A minibinder against the ribonuclease E inhibitor RraB

The starting design is a three-helix minibinder of 64 residues that lies across strands and loops of RraB, the ribonuclease E inhibitor from Terriglobus. All structures here are computed, and every effect on binding is a prediction drawn from them, not a measurement.

Target sequence: MPTPTNIQSEIIRHRESNNERLKQMVDDQVNMETTRPVFLRFSAHNYDDAVGLSRMLFAKGMRLIQPEPQQDGHHWTVEVATKHNLRELTQEDFTCDLVTLASGVHATYDCWDFLSNDVAEETQEHNKVPEAQ

Starting design: PPEEERRRERMRELIAEALDLVDEIEENPSEELIERAKEVIEELKEYGDYNDSPTIAEFEAVIQ

Predicted complex (target, then binder):
């Protein structure tokens, strides 16, 4: 299978996003060294590719957020959870591995996330109701 | 829609807690940790298709 140029562009896209997110995490004093649950989201063009992707991710030790791929318009979404610290998650090698894995089943590695309340921040945005401003 | 987003967020919270609990139980089992893990697993099962999920089976294997 030839290596399309979109792998390289996808790696660049993630690098730029990760750099922006790293700046935000530093500003928010997020602990990037603690191993924590993180979520990875992928998109596939059809159900069979999404199922194949789900199986590969589960075999790698990741856990499905929902038991079946979810249809989102013309694509099928697979979301998984695993544990990493945020430094590992944002490294180029990690990104490249996921982009390449997804490309192998004609899918994309969309983005990652983590639970913001895992940063040992209790409550902050509550007791406000007005959307009329 | 907001219900779908809230459901997805709750699933993420439950799975994240289960991953942490499994690690804690494997390192330092306790009755309190195991009871909390059972509560998380039961709530995951309430979200429908998770009853037959390999993810649930993996979590249950750790606590029993």
């Amino acid at each position: 299978m030839p290596t399309p140029t979109n792998i390289q562009s996808e790696i660049i896209r993630h690098r730029e996003s990760n750099n922006e997110r790293l700046k935000q995490m530093v500003d928010d004093q997020v602990n990037m060294e603690t191993t924590r649950p993180v979520f990875l989201r992928f998109s596939a063009h059809n159900y069979d590719d999404a199922v194949g992707l789900s199986r590969m991710l589960f075999a790698k030790g990741m856990r499905l957020i929902q038991p079946e791929p979810q249809q989102d318009g013309h694509h099928w979404t697979v979301e998984v959870a695993t544990k990493h610290n945020l430094r590992e998650l944002t490294q180029e090698d990690f990104t490249c591995d996921l982009v390449t894995l997804a490309s192998g089943v004609h899918a994309t590695y969309d983005c990652w996330d983590f639970l913001s309340n895992d940063v040992a921040e209790e409550t902050q945005e509550h007791n406000k109701v007005p959307e009329a401003q | 829609p907001p219900e779908e987003e809230r459901r997805r967020e709750r699933m993420r919270e439950l799975i994240a807690e289960a991953l942490d609990l499994v690690d804690e139980i494997e390192e330092n089992p306790s009755e309190e940790l195991i009871e909390r893990a059972k509560e998380v697993i039961e709530e995951l099962k309430e979200y429908g298709d998770y009853n037959d999920s390999p993810t649930i089976a993996e979590f249950e294997a750790v606590i029993q």

On the binder's first helix, Met11, Arg12 and Ile15 gather around target Ile65, and Arg12 also forms salt bridges with target Glu79 and Asp113. Ala16 rests on target Pro37 and Phe39, Leu19 lies along the target strand from Ala81 to Lys83, and Asp20 and Asp23 pair with that lysine. In a binder loop, Tyr50 follows the target from Leu64 to Pro67. On the third helix, Pro54 meets target Phe58, while Thr55 and Glu58 meet target Arg63. Each mutant is built on the best design so far, called the incumbent, and compared with it.

For Leu19Arg/Tyr50Met/Glu58Pro, the predicted outcome is a large loss of affinity. No reliable pose emerges, so the cause can only be inferred. Arginine would bring a positive charge beside target Lys83, methionine lacks the tyrosine's hydroxyl, and proline would remove the salt bridge to target Arg63 while probably straining the third helix.

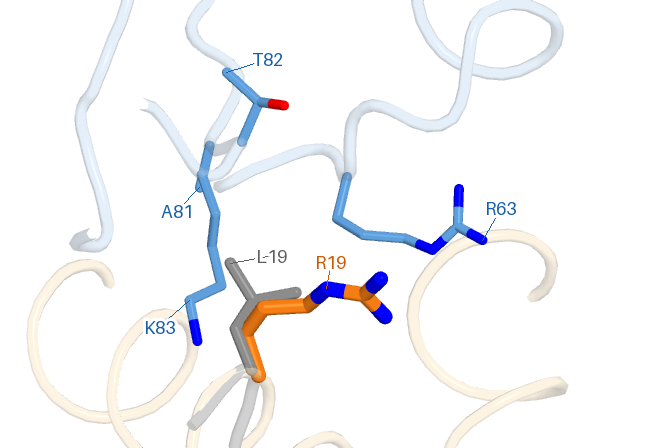
Leu19Arg is laid onto the earlier pose beside target Arg63, Ala81, Thr82 and Lys83, with the old side chain gray, the new one orange and target residues blue. The close-ups each come from a single predicted structure, whose polar contacts are dashed; the discussion ignores those that don't recur across predictions.

For the Arg12Lys/Ile15Thr/Leu44Ile mutant, the computed strength of binding grows. Lys12 keeps the packing against target Phe39 and Ile65 and the salt bridge to Glu79, but gives up Asp113. Thr15 still touches target Ile65, and Ile44, on the second helix, has no lasting contact. Tyr50 loses its hydrogen bond to target Leu64 and its packing against Gln66. The contacts do not readily explain the gain, and all three substitutions pass into the new incumbent.

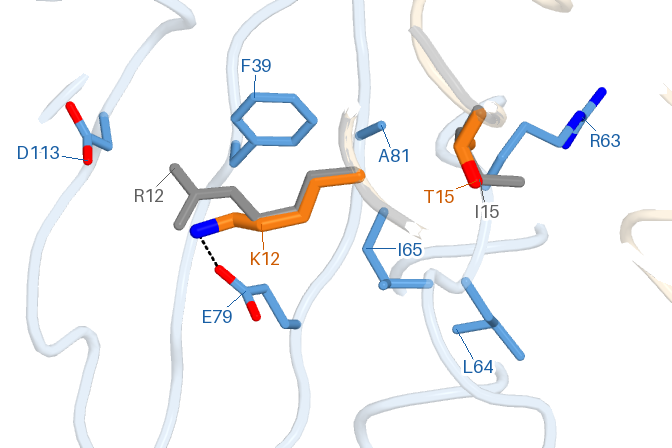
Arg12Lys and Ile15Thr are shown with target residues including Phe39, Ile65, Glu79 and Asp113.

The change Asp20Gln/Glu58Arg/Phe59Lys is predicted to be strongly destabilizing for binding. Gln20 stays on target Pro37 but loses Lys83. Binder positions 58 and 59 both leave target Arg63, and in the shifted pose Arg58 pairs with target Glu68. Two new positive charges are plausibly unwelcome beside an arginine.

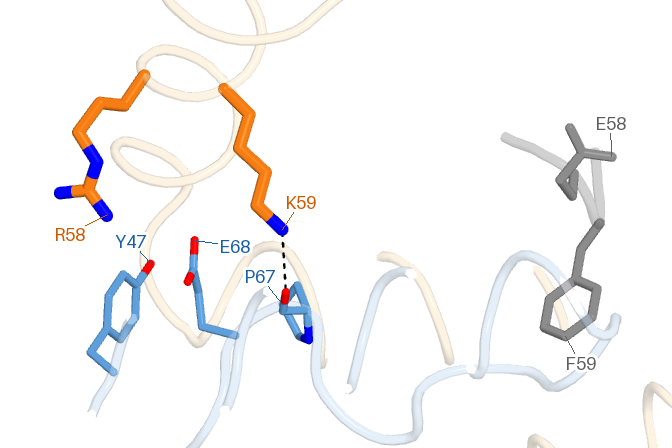
Glu58Arg and Phe59Lys appear near target Tyr47, Pro67 and Glu68, with the old binder laid onto the new pose.

The modeled complex suggests that Asp20Thr/Glu58Met greatly loosens binding. Thr20 only grazes target Pro37 and Lys83, while Met58 retains the packing against target Phe58 and Arg63. Both positions lose their salt bridges, and this mutant cannot separate the two effects.

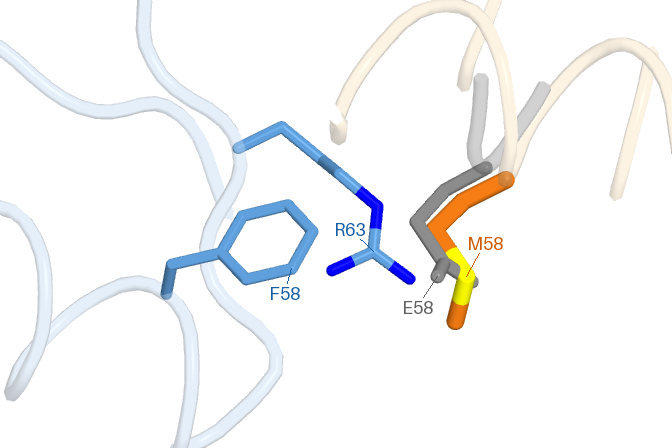
Glu58Met is shown beside target Phe58 and Arg63.

For Lys12Ile/Thr15Tyr/Phe59Gln, the prediction is a large loss of affinity. The binder cannot be placed with confidence. Isoleucine cannot replace the lysine's charge at target Glu79, tyrosine may crowd target Ile65, and glutamine removes the ring that lay against target Arg63.

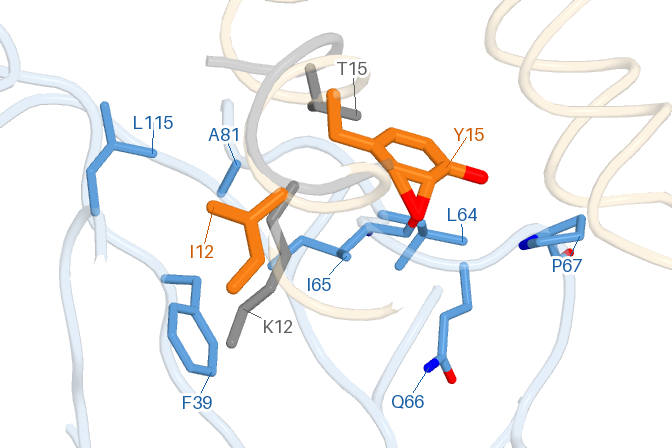
Lys12Ile and Thr15Tyr are shown with target residues including Phe39, Ile65 and Ala81.

With Leu19Phe/Glu58Asp, the expected strength of binding shrinks sharply. Phe19 keeps the leucine's partners, adds target Arg63 and makes a backbone hydrogen bond to target Lys83. The shorter Asp58 still pairs with Arg63 but no longer reaches target Phe58. These contacts leave the size of the loss unexplained, a reminder that added contact need not mean a better fit.

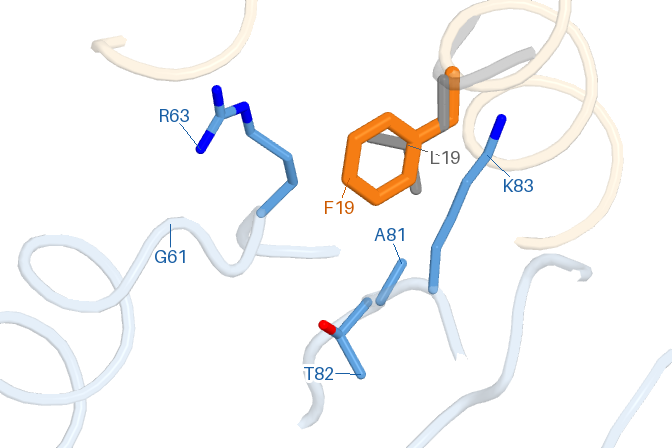
Leu19Phe is shown with target Gly61, Arg63, Ala81, Thr82 and Lys83.

On Arg8Gln/Glu13Arg/Tyr50Ile, the computed verdict is roughly neutral, and the incumbent stays. Binder position 8 remains marginal, and position 13 touches target Leu115 with either charge. Ile50 lies against target Pro67 as the tyrosine does, suggesting that this contact needs no aromatic ring.

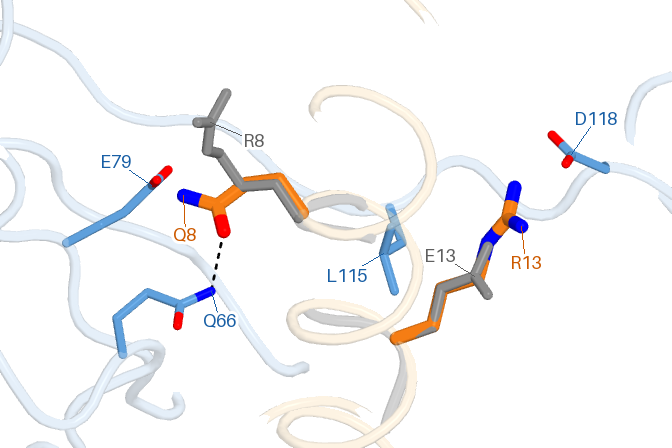
Glu13Arg and Arg8Gln are shown with target Gln66, Glu79, Leu115 and Asp118.

The model suggests that Arg8Gln/Leu19Met leaves binding essentially unchanged. Gln8 has no lasting contact, while Met19 covers target Ala81 to Lys83 and also reaches Arg63. A flexible hydrophobic chain appears to stand in for leucine, but neither substitution is kept.

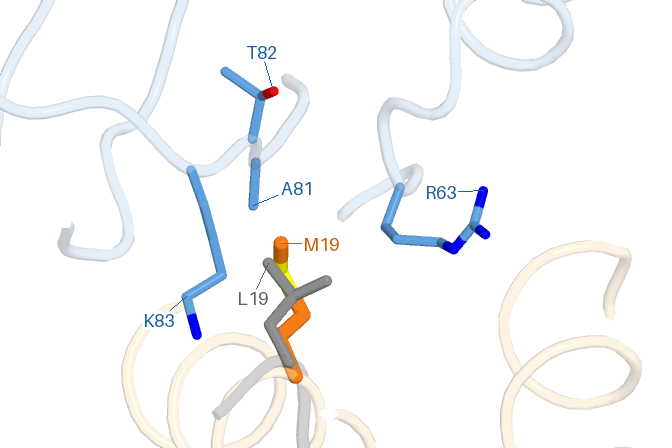
Leu19Met is shown beside target Arg63, Ala81, Thr82 and Lys83.

For Leu19Thr/Asp23Tyr/Glu58Trp, the predicted outcome is a steep loss of affinity. The binder adopts a different pose, with Thr19 at target Phe58, Arg63 and Leu64, Tyr23 at target Phe58, Gly61 and Met62, and Trp58 at target Arg55 and Phe58. The new contacts apparently cannot make up for the strand packing and salt bridges left behind.

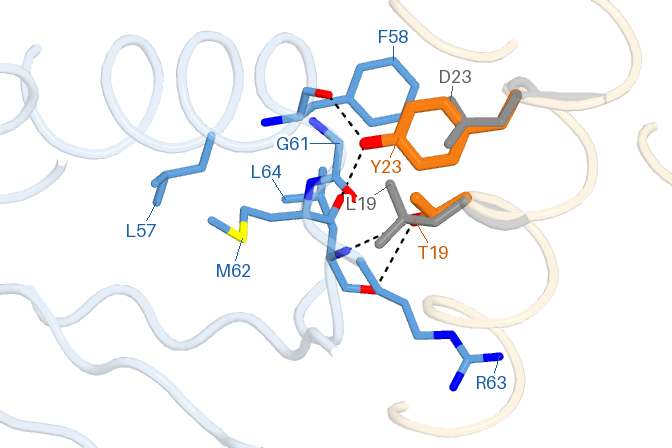
Leu19Thr and Asp23Tyr appear near target Phe58 and Gly61 through Leu64, with the old binder laid onto the new pose.

For the Lys12Glu/Thr15Glu/Leu19Met mutant, modeled binding strength falls greatly. No dependable pose is found. Since Met19 is tolerated in another mutant, suspicion rests on the glutamates: one would face target Glu79 with a like charge, and the other would put a charge against hydrophobic Ile65.

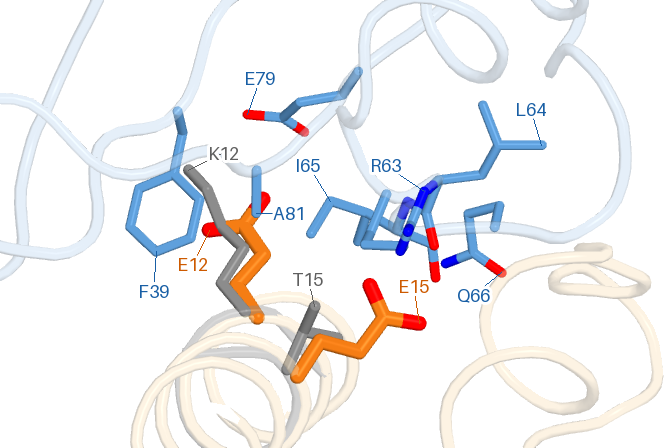
Lys12Glu and Thr15Glu are laid onto the earlier pose near target residues including Phe39, Ile65 and Glu79.

The change Asp20Gln/Asp23Glu/Phe59Lys is computed to be strongly destabilizing for binding. Glu23 keeps its salt bridge to target Lys83, but Gln20 loses that partner and Lys59 leaves target Arg63. As the pose shifts, Arg8 gains a salt bridge to target Glu79, while Thr55 loses its hydrogen bond to target Leu64 and binder Glu58 loses its packing. The loosened third helix may account for part of the loss.

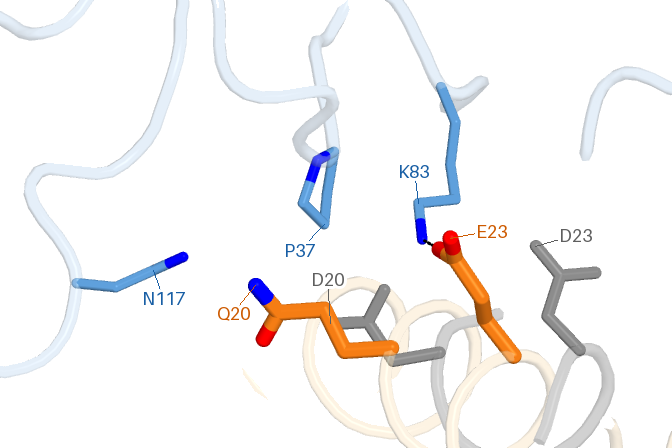
Asp20Gln and Asp23Glu are shown with target Pro37, Lys83 and Asn117.

The modeled complex suggests that Asp23Glu/Pro54Phe binds far more loosely than the incumbent. Glu23 still pairs with target Lys83, and Phe54 still meets target Phe58. Elsewhere, Ala16 loses target Phe39 and binder Glu58 stops packing against Arg63, so the larger side chains may be disturbing how the helices sit.

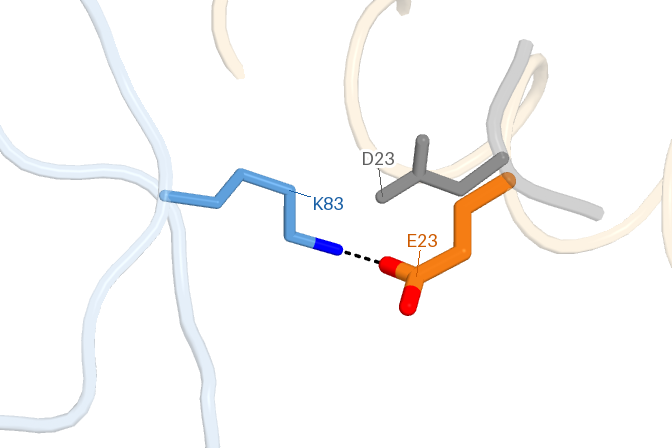
Asp23Glu is shown beside target Lys83.

For Met11Leu/Ala37Leu, the predicted outcome is a gain of affinity. Where the incumbent's Met11 only brushes target Ile65 and Gln66, Leu11 packs against both. Leu19 gains contact with target Arg63, and Tyr50 regains Gln66. The branched leucine may fit this target loop better, although binder Leu37, which makes no lasting target contact, could help by steadying the fold. Both substitutions are carried forward.

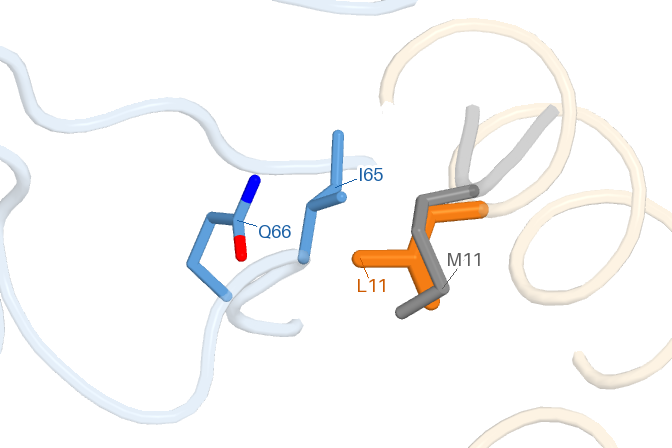
Met11Leu is shown beside target Ile65 and Gln66.

With Arg7Ile/Ile34Val/Tyr50Asp, the computed strength of binding shrinks greatly. Binder positions 7 and 34 have no lasting target contact before or after. Asp50 gives up the tyrosine's hydrogen bond to the backbone of target Ile65 and its packing against Gln66 and Pro67. The pose shifts, parting Leu11 from Ile65 and Leu19 from target Arg63. A carboxylate, costly to strip of water, probably suits this uncharged stretch poorly.

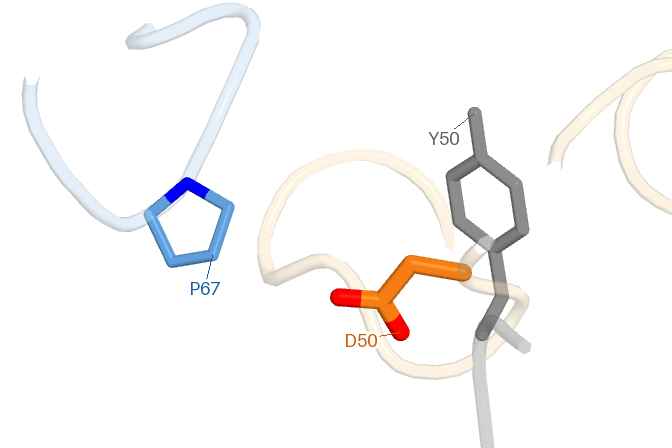
Tyr50Asp appears near target Pro67, with the old binder laid onto the new pose.

On Tyr47Trp/Asp49Gly/Tyr50Ser, the predicted verdict is about neutral, and the incumbent stands. Trp47 and Gly49 lie off the interface. Ser50 keeps only the contact with target Pro67, where binder Ser53 joins it, while Leu11 loses target Ile65 and Leu19 loses Arg63. Covering the proline may matter more than keeping the tyrosine's hydrogen bond.

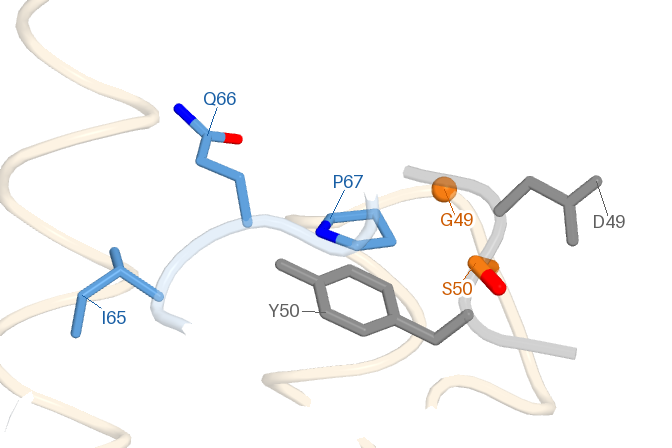
Tyr50Ser and Asp49Gly are shown with target Ile65, Gln66 and Pro67.

The model suggests that Ala16Ile/Asp20Trp/Thr55Ile greatly loosens binding. Ile16 trades target Pro37 for Ile65, Trp20 loses target Pro37 and Lys83, and Ile55, lacking a hydroxyl, loses the hydrogen bond to target Leu64. The binder slides, bringing Arg8 to target Gln70 and Gln71 and drawing Lys12 off Phe39 and Leu19 off Ala81. Both added bulk and lost polar bonds are plausible causes.

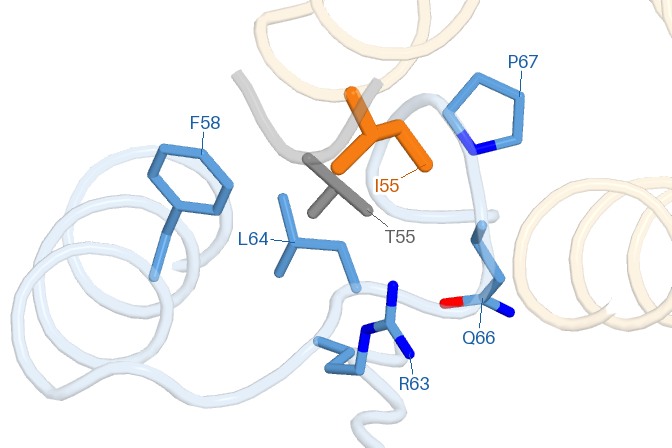
Thr55Ile is shown with target Phe58, Arg63, Leu64, Gln66 and Pro67.

For Arg8Pro/Gly48Arg/Asp49Asn, the prediction is a large loss of affinity. All three positions begin at the fringe of the interface, and the only firm contact lost is between Leu19 and target Arg63. The contacts explain little. Proline may disrupt the first helix, or the binder loop may need the flexibility of glycine.

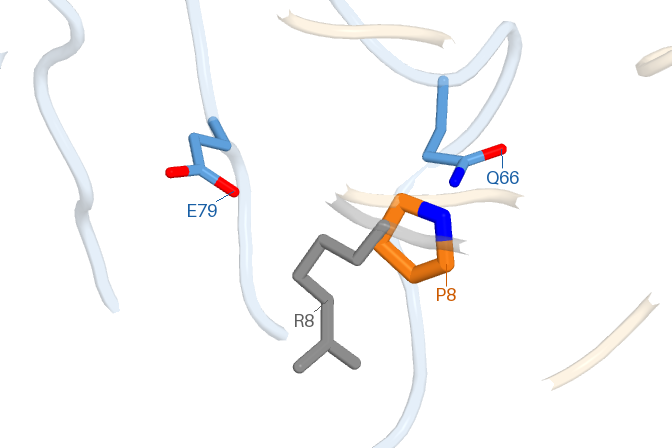
Arg8Pro is shown near target Gln66 and Glu79.

For the Ile34Val/Glu58Ala mutant, the expected strength of binding persists at about the same level, and neither substitution is adopted. Val34 lies off the interface, and Ala58 still touches target Phe58 and Arg63. Asp23 and Ser53 gain contacts as Leu11, Leu19 and Tyr50 lose some. Binder Glu58 makes no salt bridge in this incumbent, which may be why a small, helix-favoring residue suffices.

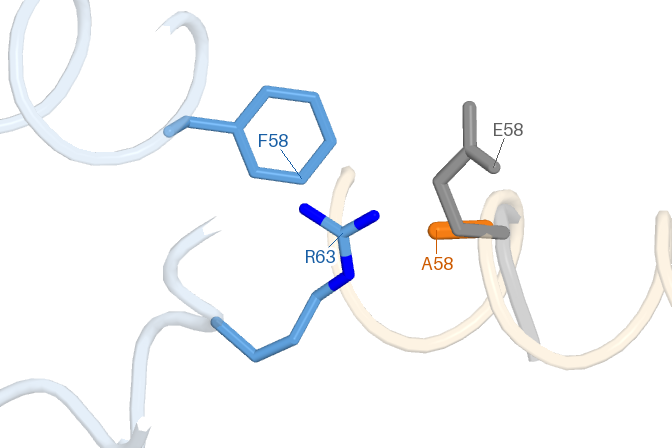
Glu58Ala is shown beside target Phe58 and Arg63.

The change Glu9Met/Asp20Asn/Asn28Gly is predicted to be roughly neutral for binding and is not kept. Met9 skims target Leu115 as the glutamate does, and Gly28 has no lasting contact. Asn20 stays on target Pro37 and replaces the salt bridge to Lys83 with a hydrogen bond. Glutamine, threonine and tryptophan make neither bond, so length and polarity seem to count for more here than charge.

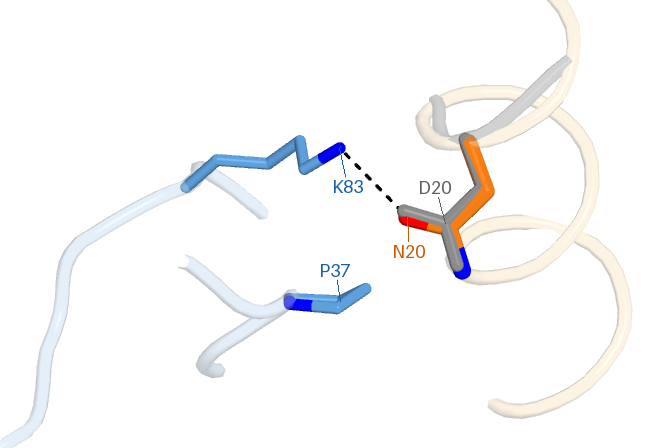
Asp20Asn is shown beside target Pro37 and Lys83.

The best design overall carries Met11Leu/Arg12Lys/Ile15Thr/Ala37Leu/Leu44Ile. It is predicted to bind far better than the starting design, through a confidently modeled interface.

Final design: PPEEERRRERLKELTAEALDLVDEIEENPSEELIERLKEVIEEIKEYGDYNDSPTIAEFEAVIQ

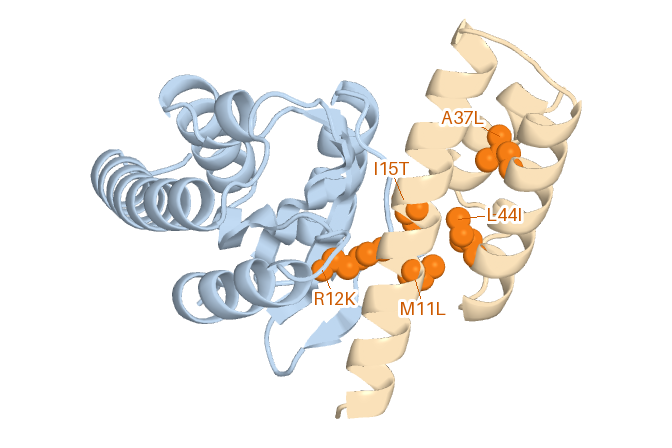
The final complex shows the target in pale blue and the binder in pale orange, with side chains that differ from the start as orange spheres.

The predictions favor a first helix that surrounds target Ile65 with Leu11, Lys12 and Thr15 and offers a positive charge to target Glu79. These residues arrive together with substitutions in the second helix, so their separate contributions are unknown. Further along, the favored pattern is a small Ala16 over target Pro37 and Phe39, leucine or methionine at position 19, and short polar partners for target Lys83: aspartate or asparagine at 20 and aspartate at 23.

Elsewhere, the models favor covering target Pro67 from binder position 50, where tyrosine, isoleucine and serine each serve in some setting. They also favor a third helix seated on target Phe58 and Arg63, with Pro54, Phe59, glutamate or alanine at 58, and Thr55 bonded to the backbone of target Leu64. The features to avoid, all inferred from combined substitutions, are acids at binder positions 12, 15 and 50, positive charges at 19, 58 and 59, large rings at 15, 19, 20, 23, 54 and 58, and new prolines within the helices.